Antibody substitutions at the surface of an Mtc1 family protein

The target is an Mtc1 family protein from Actinomycetes, or possibly one domain of it.

Target sequence: MAWTWRFEKADGSETEPAVAPEEFPTQGDAESWIGEVWKELLEGGTDQVTLLDDGSKVYGPMSLHAQDGYEGENV

The binder is an antibody Fv, which starts as: VH: QVQLVQSGAEVKKPGSSVKVSCKASGYSLSTSFMEWVRQAPGQGLEWMGIIFAPINWTDYNQRFKGRVTITADESTSTAYMELSSLRSEDTAVYYCARRTYDHGGFIDLWGQGTLVTVSS VL: DIVMTQTPLSLSVTPGQPASISCRSSQSLLGSSGTNSLHWYLQKPGQSPQLLIYEASNRASGVPDRFSGSGSGTDFTLKISRVEAEDVGVYYCMQTRILPHTFGQGTKLEIK

Folding the sequences together gives this model.
């Protein structure tokens, strides 16, 4: 009955997030939240997140580790 | 004023690659998802993929997997879509589009489009 | 993938008359919150698409109230109560329930 994130280690196992998990009434609210807190989640030991609607996967896992792959990035 | 400004039209030969840029102004890519959509002349809209810009997380339409790469550079507020191994069927207008998160996760802002013409 | 099917593909309407466009999805777009992840866009000639209706029935900012959306689950309808000349273009439904996101084929609206 709510939009939630599943917090995962890199192997897909569930982990306890450093930011208190929330239930969201909409997908947009869930996506806004992850945009605000993903750094704190990463620093707190979450490697990836999966978006769920009432427990059913919508998308993911989305790795919180910055991916190497864009050509405009300077080192 | 919030907008997405794309790079100019390109003419390419079959087998080459194209990289379309999309600069966000008036808002931040640091918290946002962006989608890419194309439209062949006289045809409908075709979804290409999505990026979560802060970390370059992507998911692609499988029809383009292996040929499309979407990236973002937060430091310049610019996203990119690269399509390789171009064919004449890839002639289209390519759009970047912002996904809002205030109302349930849908496109609320489109770039002006970039025409890519693939001809021999 | 969710297949989106629009009918009709082309529509010719006398100014001031109503128009109705149907969009059908191969899977339900209804989420647990009661929200349908179905959106309507208008692409006027020579322009980028623009949002008309989000989440099946909500008008986007600045969209005239002659546009309305309805439906739930797999069957959705866009209605224009009185078509005006500036309504010409191609109408698309789009689902955002699951990846990949998908569009209907488009419905071209013309004035006759």

The site on the target spans a helix carrying E31, I34, G35 and W38, strand residues W3, D53 and Y59, and loops that include M1, M62 and L64. Binder residues take the prefix H: for heavy or L: for light, and target residues take none. Numbering is sequential along each chain.

All structures and binding effects here are model predictions, and experiments might show something different. Each variant is built on and compared with the template, the best design so far.

H:F33, in CDR-H1, rests against E31, Y59 and M62. What does H:F33->L do to binding?

Result: Predicted binding is about unchanged, and the template stays. Leucine reaches only E31, while H:Y101 trades contact with G28 for a backbone hydrogen bond to S32. The ring at H:33 seems dispensable.

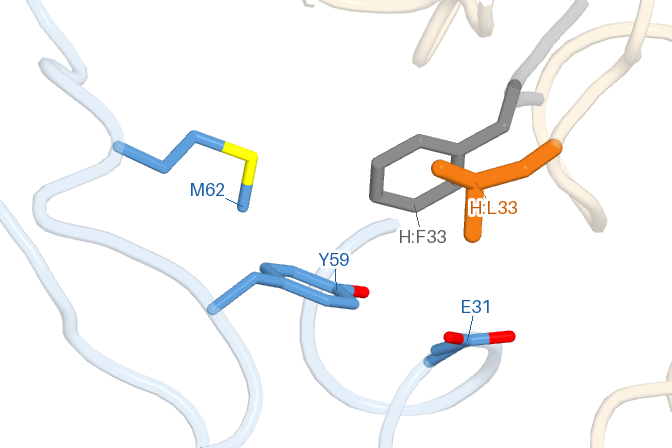
H:F33->L, with the old side chain gray, the new one orange and target residues E31, Y59 and M62 blue. Each close-up shows one of several predicted models, with close polar atoms joined by dashes; the discussion ignores those that don't recur across predictions.

H:I55, in CDR-H2, touches W38 and L64, and its backbone hydrogen-bonds to that of Q67. Is H:I55->L expected to enhance or reduce affinity?

Result: It is expected to do neither, so isoleucine stays. Leucine keeps those contacts and adds M62 and A66, suggesting that either hydrophobic shape suits this patch.

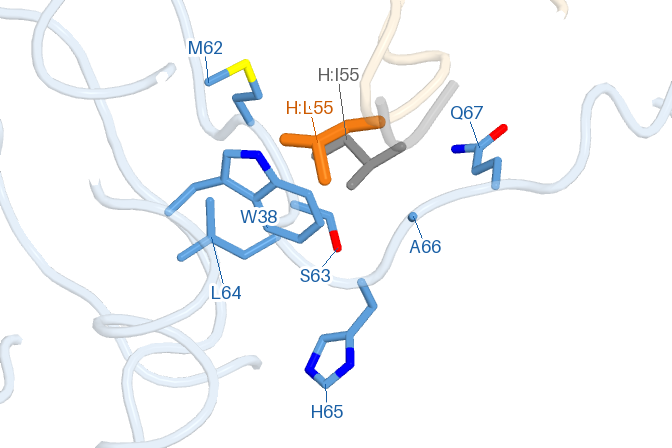
H:I55->L beside W38, M62, L64, A66 and Q67.

L:S32, in CDR-L1, lies against M1 and D54 and hydrogen-bonds to D53 through both backbone and side chain. Is L:S32->I bad news for binding?

Result: The prediction is neither good nor bad, and serine stays. Isoleucine retains only the D54 contact. Elsewhere H:F52 gains I34 and H:G104 forms a backbone hydrogen bond with G28, which may offset the losses.

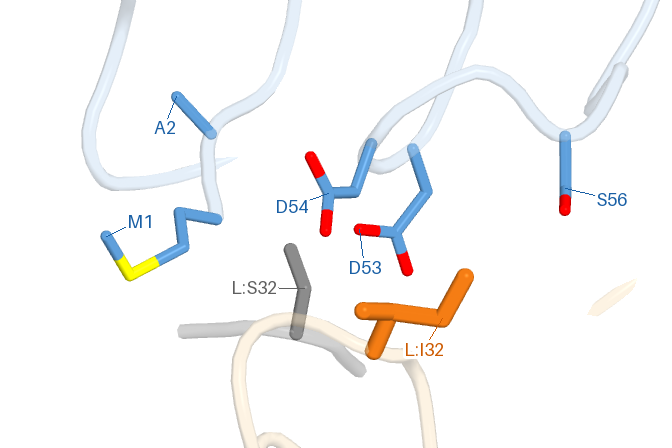
L:S32->I beside M1, D53 and D54.

H:P54, in CDR-H2, sits against W38. Does H:P54->K improve recognition of the target?

Result: Yes, predicted recognition improves, and this variant becomes the template. Lysine lies against G35, H:F52 gains I34 and H:I55 gains M62, although H:I55 leaves L64 and Q67 and H:F33 leaves Y59. Removing proline may let the loop settle differently, and a positive charge may suit this acidic target, though no salt bridge to the lysine appears.

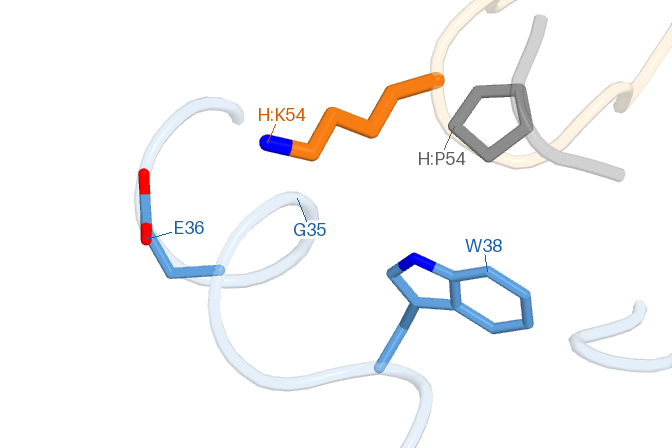
H:P54->K beside G35, E36 and W38.

H:I55 now contacts W38 and M62. Should H:I55->T be considered a gain-of-binding variant?

Result: No, it is predicted to lose binding and is dropped. Threonine touches W38 and L64, and its neighbors rearrange: H:K54 moves from G35 to W38, H:F52 loses I34, and H:W57 trades Y59 for a hydrogen bond to the P61 backbone. Since leucine is tolerated, threonine is probably too small or too polar.

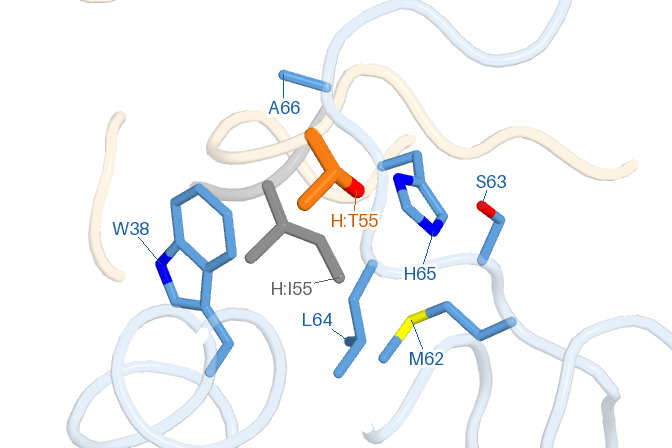
H:I55->T beside W38, M62 and L64.

H:F52, in CDR-H2, nestles against I34 and M62. Would H:F52->V raise or lower binding relative to the template?

Result: It lowers predicted binding sharply and is set aside. The model cannot place the binder reliably, so there are no new contacts to read. Valine is plausibly too short to bridge the target's helix and loop.

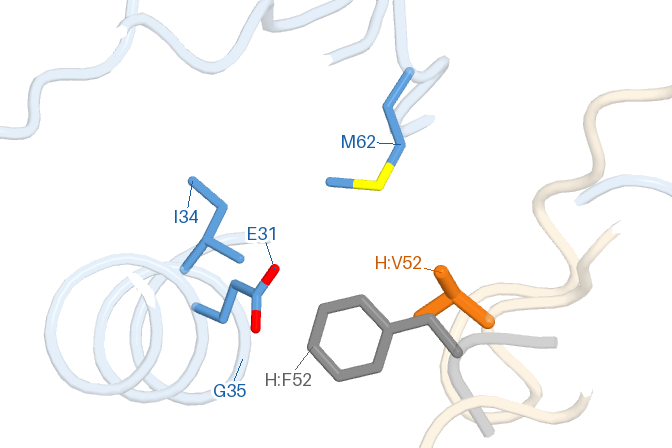
H:F52->V with E31, I34, G35 and M62.

With H:F52 on I34 and M62, and L:S32 engaging D53 and D54, what does H:F52->W/L:S32->M do to binding?

Result: It impairs predicted binding and is not kept. Tryptophan holds I34 and M62 and adds E31. Methionine touches D53 and D54 and keeps the backbone hydrogen bond, but loses the side-chain one. Extra bulk or that lost bond could be responsible, and the pairing leaves this open.

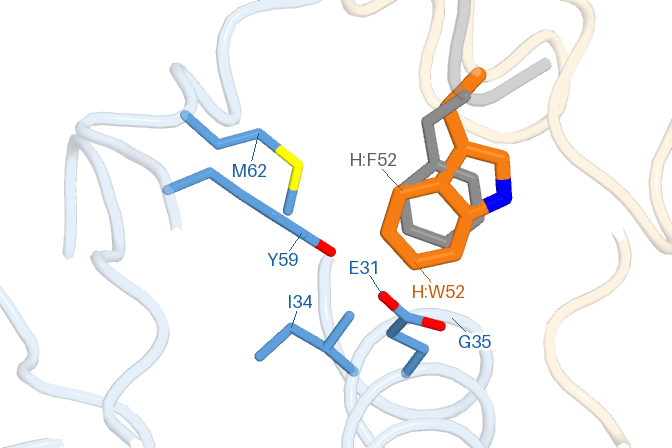
H:F52->W beside E31, I34, Y59 and M62.

L:S33, in CDR-L1, grazes M1, W3 and P25, while L:I98, in CDR-L3, brushes K57 and V58. Is L:S33->V/L:I98->V expected to enhance or reduce affinity?

Result: It is expected to reduce it, so the template stands. The faint contacts with W3 and K57 disappear, but such small changes do not clearly explain the loss.

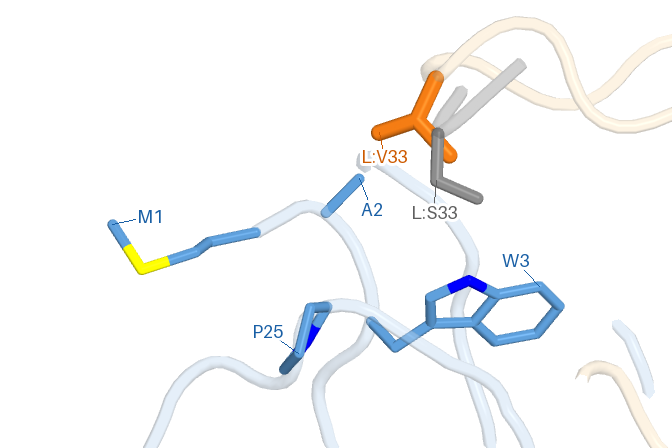
L:S33->V beside M1, W3 and P25.

H:R99, in CDR-H3, forms a salt bridge with E31, and L:S33 still skims M1, W3 and P25. Is H:R99->L/L:S33->F bad news for binding?

Result: Yes, the prediction is far worse, with no trustworthy bound arrangement, and the variant is dropped. Leucine cannot pair with the charge of E31, and phenylalanine may crowd the surface near W3. Either or both could matter.

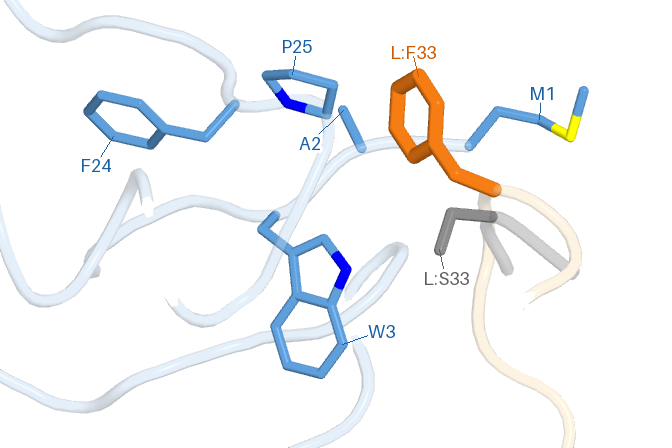
L:S33->F with M1, W3, F24 and P25.

L:L99, in CDR-L3, leans on Y59. Does L:L99->D improve recognition of the target?

Result: No, predicted recognition worsens greatly, and leucine stays. Aspartate makes only glancing contact with V58 and Y59. A short, charged side chain is costly to remove from water and is probably a poor cover for the tyrosine ring.

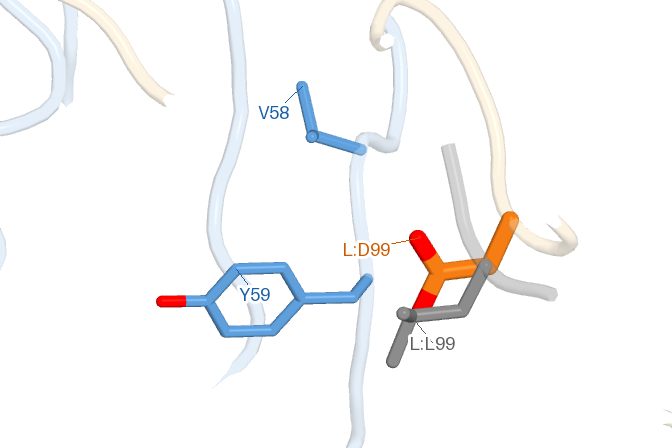
L:L99->D beside V58 and Y59.

H:N56, in CDR-H2, lies at the rim, just within reach of A66 and Q67. Should H:N56->Q be considered a gain-of-binding variant?

Result: Yes, it gains predicted binding and becomes the template. Glutamine merely brushes Q67, so the contacts do not explain the improvement.

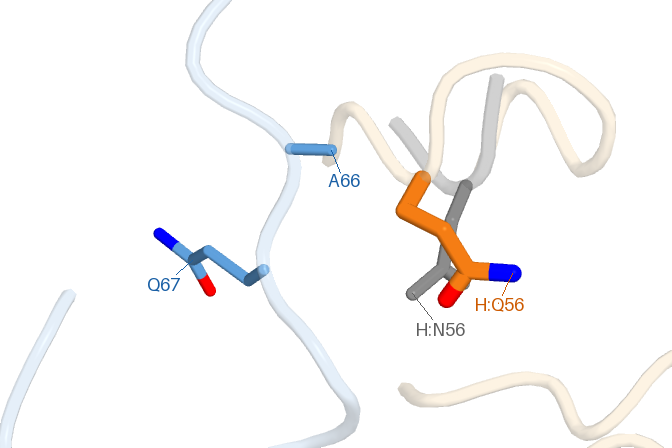
H:N56->Q beside A66 and Q67.

H:K54 rests on G35, while L:S32 touches M1 and D54 and hydrogen-bonds to D53. Would H:K54->N/L:S32->K raise or lower binding?

Result: It lowers predicted binding greatly and is discarded. Asparagine meets W38 and hydrogen-bonds to it and to the G35 backbone. The new lysine keeps D54 and the backbone bond to D53, but loses M1 and the side-chain bond. Elsewhere, hydrogen bonds form to G28 and D53, and H:W57 leaves Y59. Neither substitution can be blamed alone, but added hydrogen bonds evidently do not guarantee a better prediction.

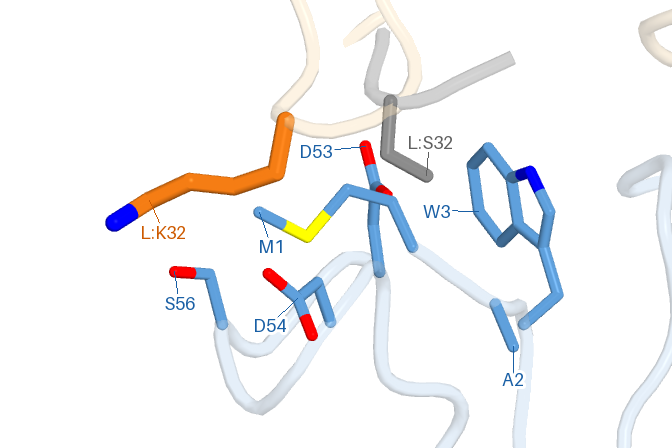
L:S32->K beside M1, D53 and D54.

In the template, H:F52 spans I34 and M62, and L:S32 meets M1, D53 and D54. What does H:F52->I/L:S32->D do to binding?

Result: It severely impairs predicted binding, leaves the binder's placement uncertain and is not kept. Isoleucine may fall short much as valine does, and aspartate may be repelled by D53 and D54, but their effects cannot be separated.

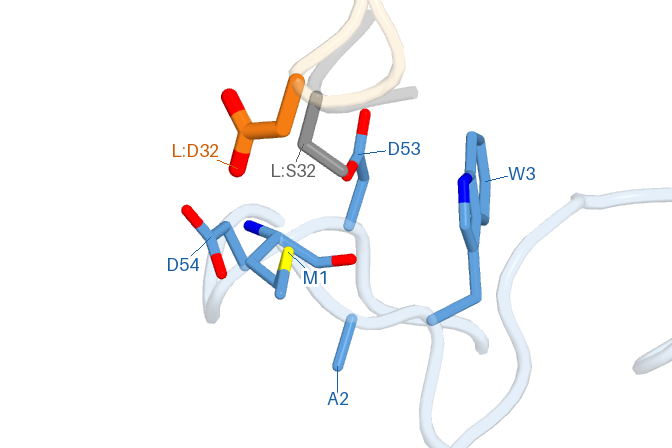
L:S32->D, laid onto the template's pose, with M1, D53 and D54.

L:G31, in CDR-L1, has only a marginal contact with D53. Is L:G31->H expected to enhance or reduce affinity?

Result: It is expected to reduce it, and the template is unchanged. Histidine reaches W3 and hydrogen-bonds to D53, and L:S32 gains a bond to the M1 backbone. These contacts do not account for the loss, though fitting a bulky ring may strain the loop.

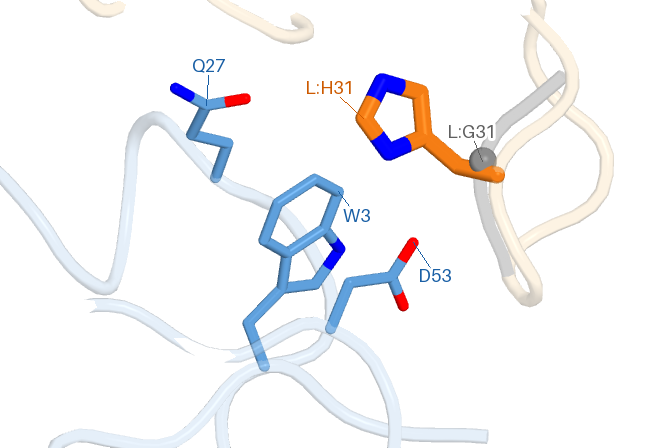
L:G31->H beside W3, Q27 and D53.

H:K54 contacts G35, and H:Q56 lightly touches Q67. Is H:K54->P/H:Q56->E bad news for binding?

Result: Yes, predicted binding falls steeply, so neither substitution is kept. Proline only grazes W38, and glutamate finds no lasting partner. H:F52 gains G35, while H:Y101 loses E31. Restoring proline undoes an earlier gain, and glutamate adds negative charge facing an acidic target, so both may contribute.

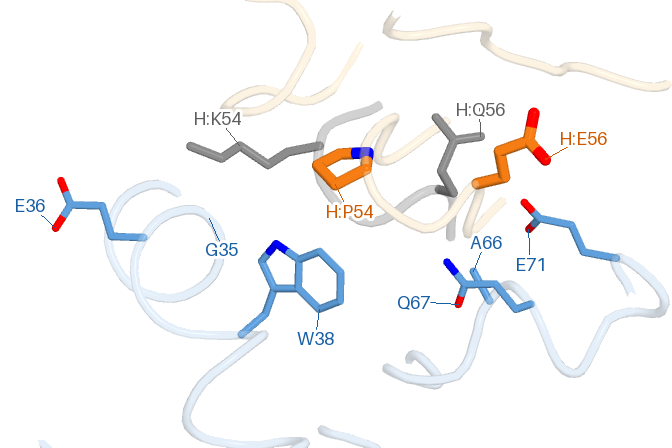
H:K54->P/H:Q56->E with G35, E36, W38, Q67 and E71.

H:G105, in CDR-H3, has no consistent contact with the target, and L:G31 just reaches D53. Does H:G105->P/L:G31->S improve recognition?

Result: Yes, predicted recognition improves, and both substitutions enter the template. Proline meets Q27, serine sits against W3, and nearby L:S33 now hydrogen-bonds to W3 and the P25 backbone. Replacing glycines may steady both loops, and serine may fit where histidine is too large, though the credit belongs to the pair.

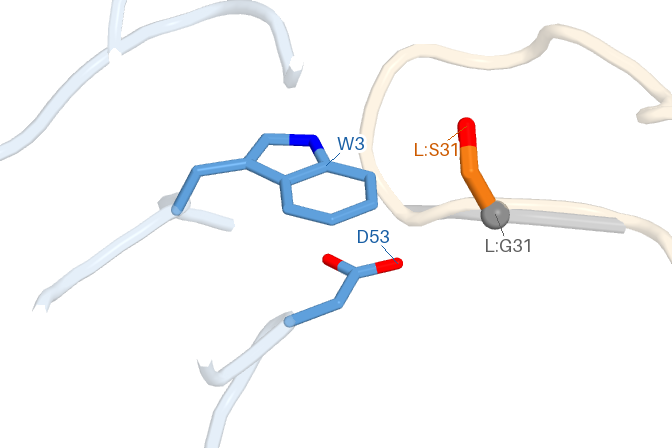
L:G31->S beside W3 and D53.

The best design overall carries H:P54->K/H:N56->Q/H:G105->P/L:G31->S. It is predicted to bind far better than the start, and its interface is modelled with confidence.

Final sequence: VH: QVQLVQSGAEVKKPGSSVKVSCKASGYSLSTSFMEWVRQAPGQGLEWMGIIFAKIQWTDYNQRFKGRVTITADESTSTAYMELSSLRSEDTAVYYCARRTYDHGPFIDLWGQGTLVTVSS VL: DIVMTQTPLSLSVTPGQPASISCRSSQSLLSSSGTNSLHWYLQKPGQSPQLLIYEASNRASGVPDRFSGSGSGTDFTLKISRVEAEDVGVYYCMQTRILPHTFGQGTKLEIK

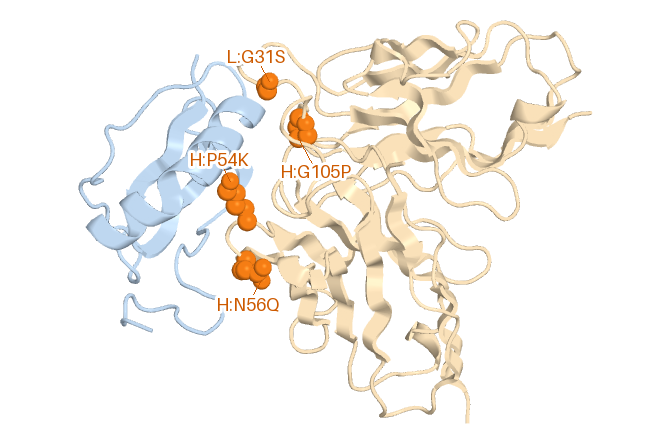
The final complex, with the target pale blue, the binder pale orange and the side chains that differ from the start as orange spheres.

Against this target, the predictions favor a hydrophobic CDR-H2 face: H:F52 on I34 and M62, isoleucine or leucine at H:55 against W38, M62 and L64, and H:W57 on Y59 and M62, with L:L99 also covering Y59. Salt bridges join H:R99 to E31 and L:R97 to D53, and H:Y101 lies along the helix, although these three residues and H:W57 are never changed on their own. H:33 accepts phenylalanine or leucine beside E31.

Around that core, the predictions favor lysine at H:54, glutamine at H:56, and proline at H:105 together with serine at L:31. Small polar side chains at L:31 to L:33 suit the surface around W3 and D53, though L:32 also tolerates isoleucine. They argue against valine at H:52, threonine at H:55, histidine at L:31 and aspartate at L:99. Every variant that replaces H:F52 or adds an acidic residue fares worse, mostly alongside another substitution, so the cautious choice is to keep that phenylalanine and avoid new negative charge.